Target: Phasin domain-containing protein, from unclassified Betaproteobacteria: MDQDPIKAKAELIATQYMVANIYASMFGERFGENALPAFRQFAEALKAHVDTWTVPGLDAALSDHLSAEMQESIQFQLALIDELVQQKIAAYKAGARPGGPPPQSPSQS
Starting binder design, a 66-residue minibinder: SRRRRLTAQLIAAGLKAAEKFIDVVPPAAKGESGLTEEEVQAKINEIMTDLPKELSKILVDYFNNP

Predicted starting complex, target first:
């Protein structure tokens, strides 16, 4: 009986999705409709600093491989968050439309 | 559970950096004791320099202490 690779992959995907939703909620709550540009500012700053990152204190070959894999995984995670932030903004705008606006002013229609 | 602990440490480090970022941008914006744009950028740079250092410590600990 070997390890269950489907279970391991499912755990990874679930973790990535849940973490991305937490990030999207944090930015959405703090920035509202400006969540996307704010997150993209965070993401660009992070990528600029991670791009040259190495892990001192590990074997050089391990460090290089790990850094490259971490950079790829971070980029994937940032892209997932970007997508979820976009979905939150779209859902907010969609929620503002169904049934029309509440009766507030006769000038709207 | 050692791998699960690694995952938790990495997630916590990333979320801490995001929380610090959110507290800096665009906070001090208009008005008074707000930071200059240059000071905001310096704080962002500090956050993004500290995160890889923290990640490195977590990874070194994981790989060097099986």
């Amino acid at each position: 009986m070997d390890q269950d690779p489907i279970k391991a992959k499912a755990e990874l995907i679930a973790t990535q999705y849940m973490v991305a939703n937490i990030y999207a909620s944090m930015f959405g709550e703090r920035f509202g409709e400006n969540a996307l540009p704010a997150f993209r500012q965070f993401a660009e700053a992070l990528k600029a600093h991670v791009d040259t990152w190495t892990v001192p204190g590990l074997d050089a070959a391990l460090s290089d491989h790990l850094s490259a894999e971490m950079q790829e995984s971070i980029q994937f995670q940032l892209a997932l968050i970007d997508e979820l932030v976009q979905q939150k903004i779209a859902a907010y705008k969609a929620g503002a439309r169904p049934g029309g606006p509440p009766p507030q002013s006769p000038s709207q229609s | 559970s050692r791998r699960r602990r690694l995952t938790a440490q990495l997630i916590a480090a990333g979320l801490k950096a995001a929380e610090k970022f959110i507290d800096v941008v665009p906070p001090a914006a208009k008005g008074e004791s707000g930071l200059t744009e240059e000071e905001v950028q310096a704080k962002i740079n500090e956050i993004m320099t500290d995160l890889p250092k923290e990640l490195s410590k977590i990874l070194v600990d994981y790989f060097n202490n099986p």
Everything below, the structures as well as the verdicts on each variant, was computed from predicted models of the complex and its interface; nothing was measured.

The first variant carried A18M/F21H/L59I, and against the starting design it was predicted to be very harmful. Ala18 and Phe21 sit on the binder's helix 1, where Ala18 packed against the target's Tyr23 and Phe42, and Phe21 against Phe27, Gln41 and Phe42. Leu59, on helix 2, covered the target's Trp53, Val55 and Leu66. With all three changed, the model no longer placed the binder reliably, so there are no new contacts to compare. One plausible contributor is histidine, which is more polar than the phenylalanine it replaced in a greasy spot, but the three substitutions cannot be separated. The starting design remained the current lead.

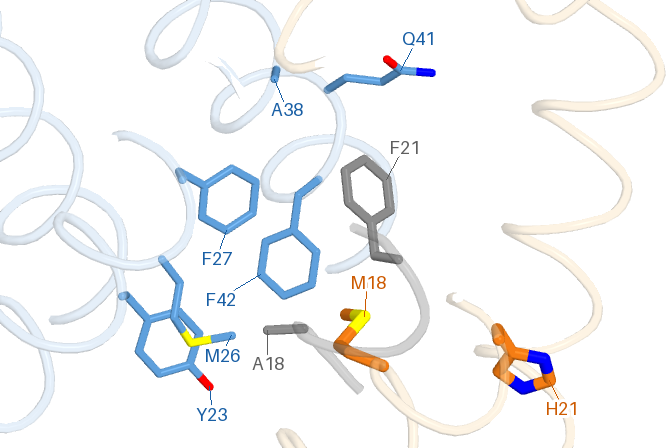
A18M and F21H laid onto the earlier design's pose, with the old side chains gray, the new ones orange and the target's Tyr23, Met26, Phe27, Ala38, Gln41 and Phe42 blue. Only one of the repeated predictions is pictured each time, with dashes for its possible hydrogen bonds; the text counts only contacts that most of the models share.

S56M, tried alone on helix 2, was predicted to be very harmful. Ser56 had made a hydrogen bond to the target's Trp53. Met56 instead lay against Trp53, Val55, Leu66 and Met70, a larger greasy contact on paper. Its neighbors paid for it: Leu59 lost Trp53 and Val55, and Val60 lost Gly57. Methionine is much bulkier than serine, so it probably crowded side chains that were already well placed. The current lead did not change.

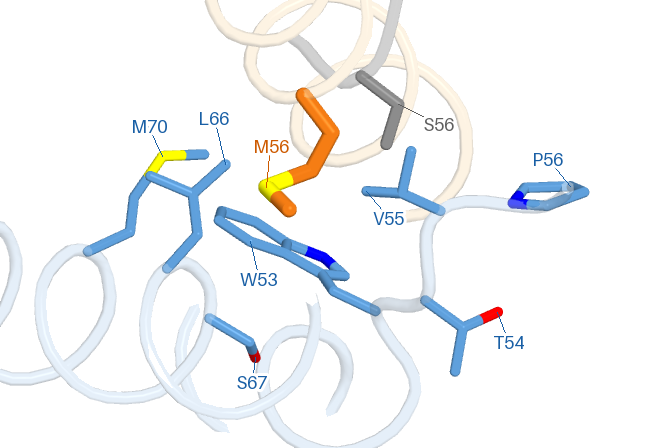
S56M beside the target's Trp53, Thr54, Val55, Pro56, Leu66, Ser67 and Met70.

N45D, also on helix 2, was predicted to be harmless, with no real change in either direction. Asn45 had hydrogen-bonded to the target's His49, whereas Asp45 only grazed it. Losing that bond at no visible cost suggests that it contributed little to the predicted binding. The substitution was not carried forward.

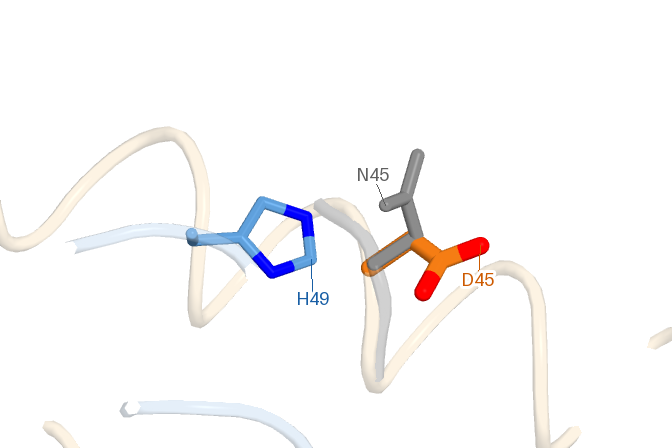
N45D near the target's His49.

The next variant combined F21Y/L55I/S56V and was predicted to be very harmful. On helix 1, Tyr21 kept its packing on the target's Phe27 and Phe42 and added a hydrogen bond to the backbone of Ala38, but gave up Gln41. On helix 2, Ile55 still packed on Trp53, while Val56 swapped the serine's hydrogen bond to Trp53 for packing on Val55. Elsewhere, Ala18 lost Phe42, Leu59 lost Val55 and Phe63 lost Leu62. Valine cannot replace the hydrogen bond that serine made, which may be part of the problem, though the joint test does not isolate it. The current lead stayed in place.

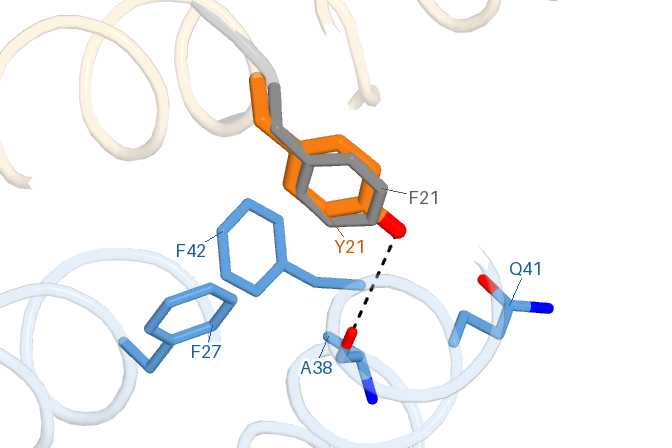
F21Y with the target's Phe27, Ala38, Gln41 and Phe42.

G14F/A29R/P52F together were predicted to be helpful, and this variant became the current lead. Gly14, on helix 1, had offered only a backbone hydrogen bond to the target's Tyr23. Phe14 kept that bond and added a side chain that packed on Leu46 and Ile74. On helix 2, Pro52 had touched only Trp53, while Phe52 reached Leu46, His49, Val50 and Trp53. Residue 29, near the end of helix 1, had no steady contact before or after. The likeliest reason for the gain is the added aromatic surface against a largely nonpolar patch, but the share owed to each substitution is unknown.

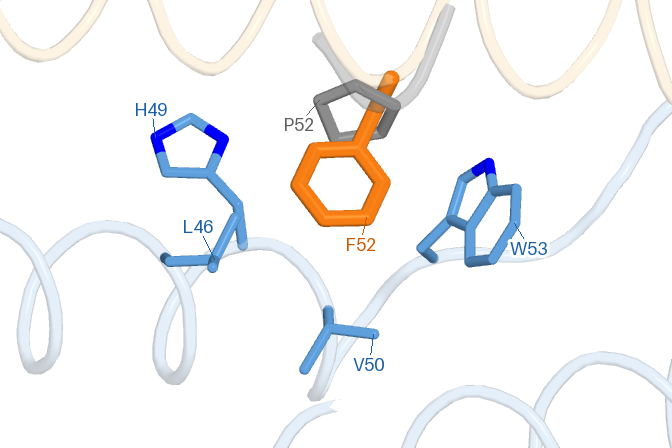
P52F with the target's Leu46, His49, Val50 and Trp53.

Against this new lead, V60A was predicted to be harmless, leaving the design about where it was. Val60, on helix 2, had packed on the target's Gly57 and Leu58, in the loop between its helices. The smaller Ala60 made only light contact with Val55, Pro56 and Leu58. Valine's extra bulk therefore seems to add little here. The lead kept its valine.

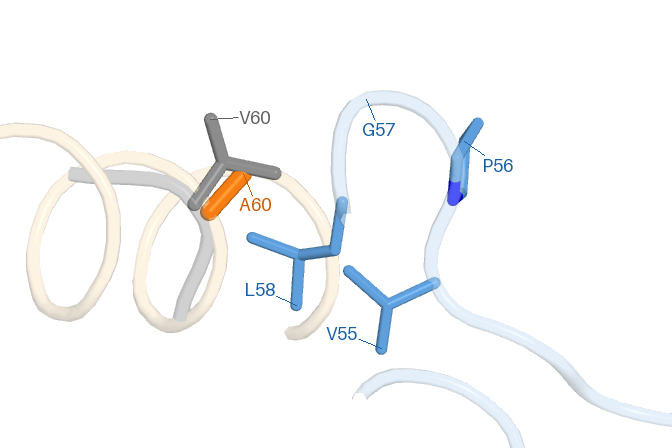
V60A beside the target's Val55, Pro56, Gly57 and Leu58.

F21Q/D23K/F63Y was predicted to be harmful. Gln21 made a hydrogen bond to the backbone of the target's Ala38 and still packed on Phe42, but lost Phe27 and Gln41. Asp23, also on helix 1, had formed a salt bridge with the target's Arg30, and Lys23 merely brushed against that residue. Tyr63, on helix 2, retained the phenylalanine's packing on Leu58, Leu62 and Leu66. Putting a positive lysine opposite a positive arginine is a probable cost, although the loss of the aromatic ring at position 21 came in the same variant. None of the three substitutions was kept.

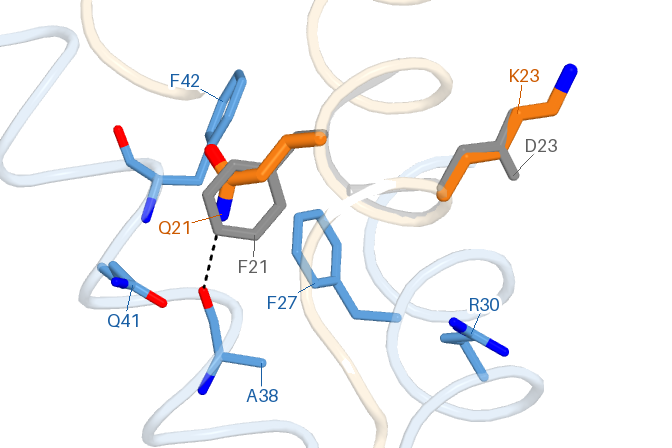
F21Q and D23K with the target's Phe27, Arg30, Ala38, Gln41 and Phe42.

L15V/A18Y/I44Y was predicted to be very harmful. On helix 1, Val15 lost the leucine's packing on Ile22 and only skimmed Tyr23. Tyr18 gained Met26 and Phe27, along with a hydrogen bond to the backbone of Met26, but let go of Phe42. On helix 2, Tyr44 packed on and hydrogen-bonded to the target's Gln41. Meanwhile the binder's Ile22 moved off Met26 and Phe27 and onto Phe31. A side chain as large as tyrosine at position 18 may have pushed Ile22 aside, but the shorter Val15 could also have contributed. The lead was unchanged.

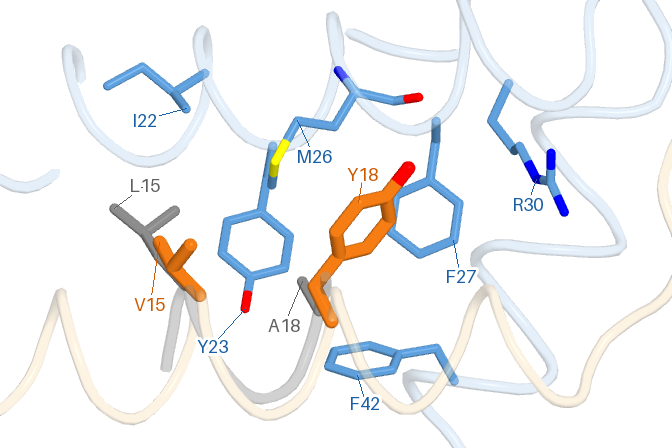
A18Y and L15V with the target's Ile22, Tyr23, Met26, Phe27, Arg30 and Phe42.

N45D was then tested in the new lead, and once more it was predicted to be harmless. The hydrogen bond to the target's His49 again gave way to a faint touch, while the neighboring Ile44 picked up packing on Gln41. The same result in two backgrounds supports the view that this bond is dispensable. Asn45 stayed in the lead.

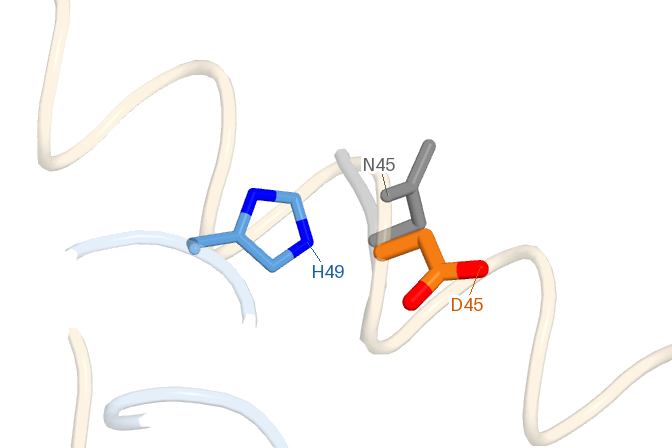
N45D in the later design, near the target's His49.

T7R, near the start of helix 1, was predicted to be harmless, with no meaningful shift. Thr7 had barely met the target's Thr15, and the longer Arg7 packed on it. Other contacts were traded: the binder's Pro27 gained Phe31 and Ile44 gained Gln41, while Val25 lost Phe31 and Asn45 lost its hydrogen bond to His49. The new contact lies at the edge of the interface and probably adds little. The substitution was not adopted.

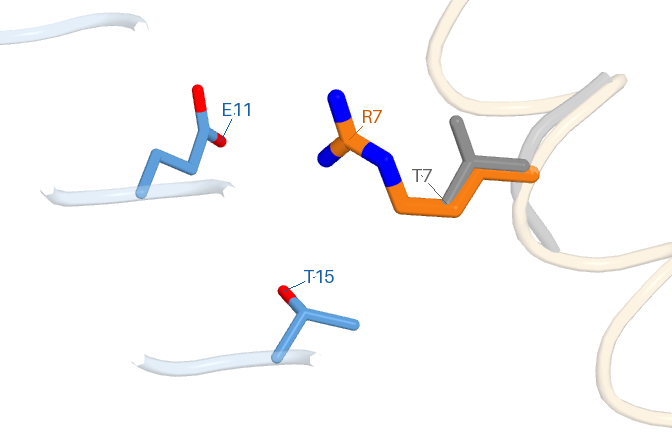
T7R with the target's Glu11 and Thr15.

I22E/N45Q/L59D was predicted to be very harmful, and the model gave no dependable placement for the binder. In the lead, Ile22 on helix 1 packed on the target's Met26, Phe27 and Arg30, and Leu59 on helix 2 packed on Trp53, Val55 and Leu66. Asn45 held its hydrogen bond to His49. The variant put acids at two greasy positions, and burying charge against nonpolar side chains is usually costly, which probably explains much of the damage. The individual shares remain unknown, and the lead stood.

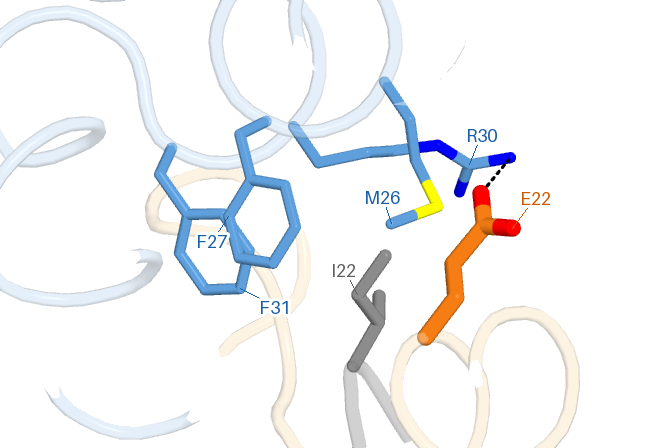
I22E with the target's Met26, Phe27, Arg30 and Phe31.

A18H/N45D/L51Q was predicted to be very harmful. His18 packed on the target's Tyr23, Met26 and Phe27 but lost Phe42, and Ile22 again left Met26 and Phe27 for Phe31. Residue 51, on helix 2, only grazed Leu46 both before and after. N45D had been harmless by itself, so suspicion falls on the other two, and histidine's greater size at position 18 is the more likely cause. The lead remained as it was.

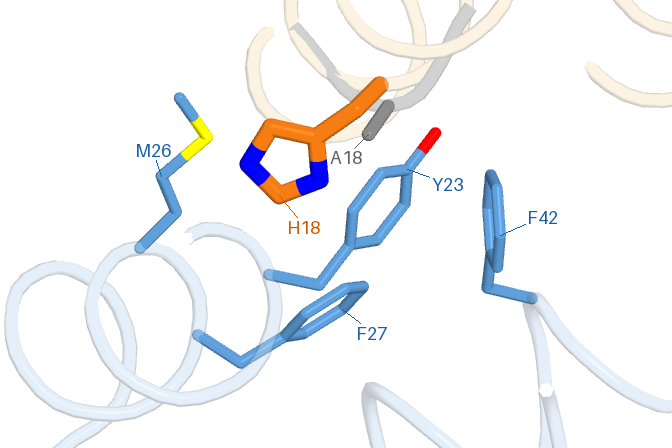
A18H with the target's Tyr23, Met26, Phe27 and Phe42.

F14L/F21L/A28M, all on helix 1, was predicted to be very harmful. Leu14 kept the backbone hydrogen bond to the target's Tyr23 and the packing on Leu46, but lost Ile74. Leu21 held Phe27 and Phe42 without Gln41. Met28 packed on Phe31, which Ala28 had scarcely reached. Leucine is smaller than phenylalanine and has no aromatic ring, so both replacements may have left the surface less well covered, though the test does not divide the blame. The lead kept both phenylalanines.

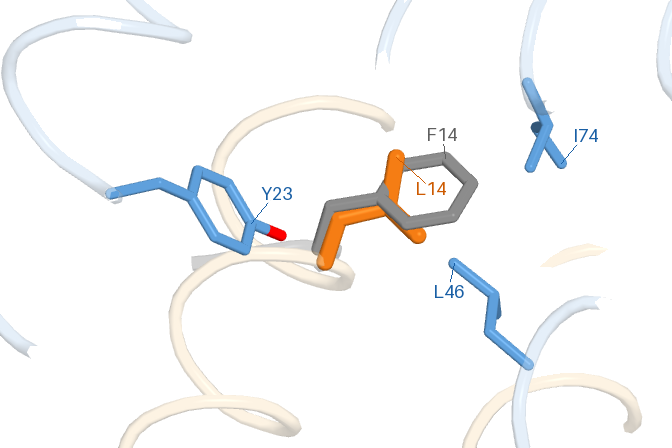
F14L with the target's Tyr23, Leu46 and Ile74.

A18M/Q41A/L51R was predicted to be very harmful. Met18 retained Tyr23 and Phe42 and added Met26 and Phe27. The binder's own Gln41, on helix 2, had lightly touched the target's Gln41, and Ala41 lost even that. Arg51 no longer had steady contact with the target. The contacts do not explain so large a drop, since the main change was added packing at position 18. The lead was retained.

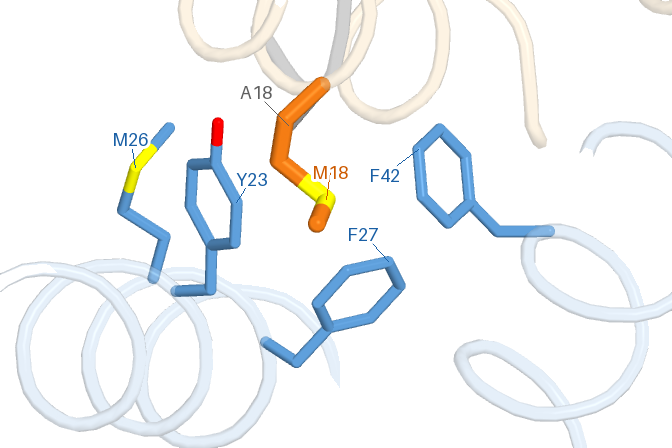
A18M with the target's Tyr23, Met26, Phe27 and Phe42.

P26A, near the end of helix 1, was predicted to be helpful and became the current lead. Pro26 had only grazed the target's Phe31, whereas Ala26 packed on it, and the binder's Ile22 and Arg29 gained packing on the same ring. One less favorable change was that the binder's Arg4 came close to the target's Lys7, which has the same charge. Alanine suits a helix better than proline, which may have let this end of the helix settle against Phe31.

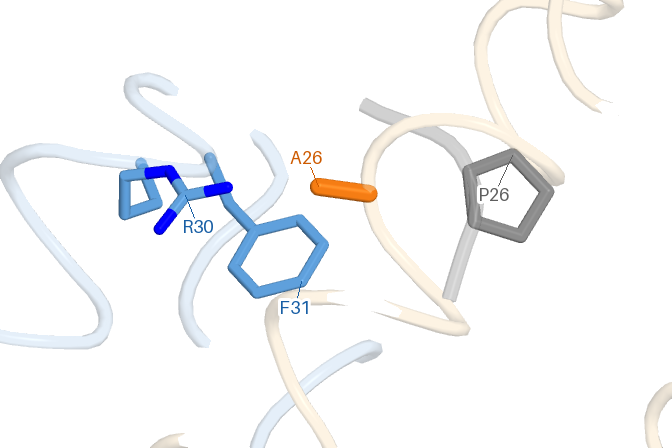
P26A with the target's Arg30 and Phe31.

In this lead, A18R was predicted to be harmful. Arg18 made a hydrogen bond to the backbone of the target's Ile22 and packed on Tyr23, Met26 and Phe27, but lost Phe42. A long, charged side chain probably fits poorly among these mostly nonpolar residues, even with a hydrogen bond in return. Ala18 was kept.

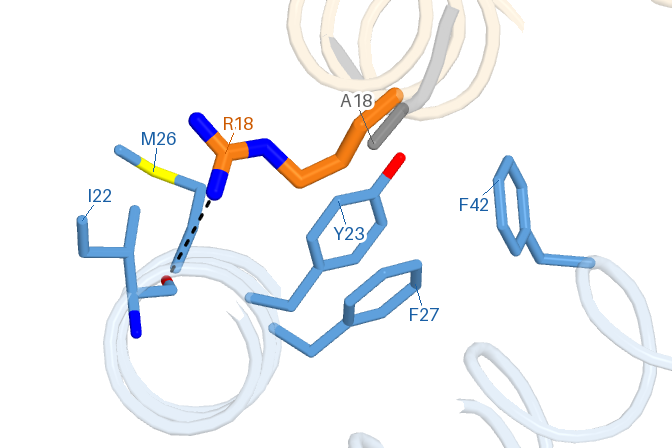
A18R with the target's Ile22, Tyr23, Met26, Phe27 and Phe42.

A18S was predicted to be harmless, neither gaining nor losing noticeably. Ser18 still packed on the target's Tyr23 and Phe42 and added a hydrogen bond to Tyr23. Serine is nearly as small as alanine, which probably explains why it was tolerated. The lead kept its alanine.

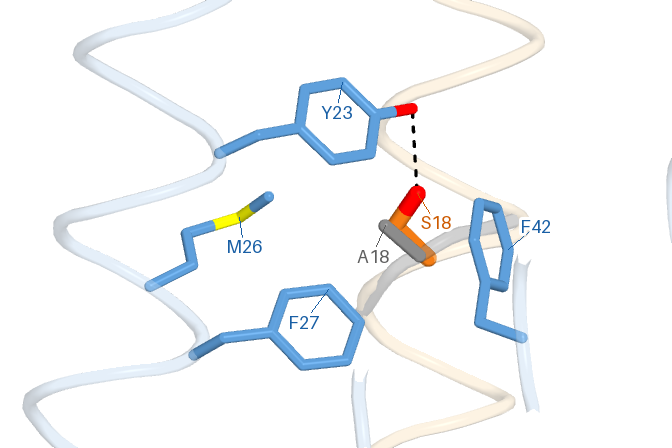
A18S with the target's Tyr23, Met26, Phe27 and Phe42.

The best design overall was therefore the P26A variant, which also carries G14F, A29R and P52F, and it is predicted to be far better than the starting design: SRRRRLTAQLIAAFLKAAEKFIDVVAPARKGESGLTEEEVQAKINEIMTDLFKELSKILVDYFNNP

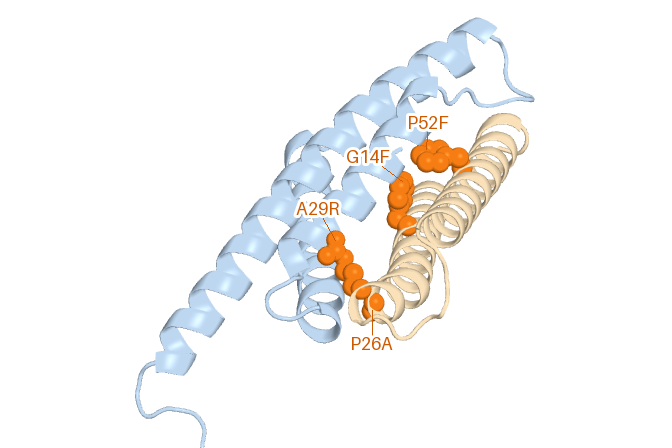
The whole final complex, with the target pale blue, the binder pale orange and the side chains that differ from the start shown as orange spheres.

What the predictions favor for this target is a two-helix binder that presents a mostly greasy face. On helix 1, Leu15, Phe21 and Ile22 cover the target's Ile22, Tyr23, Met26, Phe27 and Phe42, and nonpolar side chains look right there. Every replacement tried at position 21 (His, Tyr, Gln, Leu) came in a losing combination, so phenylalanine is the safest choice, though not a proven need. Position 18 should stay small: serine matched alanine, arginine alone was harmful, and methionine, tyrosine and histidine all appeared in losing groups. Aromatic residues at 14 and 52 are promising around Leu46, but they were introduced together with A29R. Alanine at 26 has firmer support, having helped by itself against Phe31.

On helix 2, Leu55, Leu59 and Phe63 provide the greasy contacts with Trp53, Val55 and the leucines at 58, 62 and 66. Ser56 is best left small and able to hydrogen-bond, since methionine alone was very harmful there. Asp23 is worth keeping opposite Arg30, although its loss was tested only alongside other changes. Positions 7, 45 and 60 look more forgiving, at least to the single substitutions tried. The main things to avoid are bulk at 18 and 56 and, more tentatively, acids at 22 and 59 or a positive charge facing Arg30. Extra contacts are not a reliable guide by themselves, because several variants gained them and were still predicted to be worse.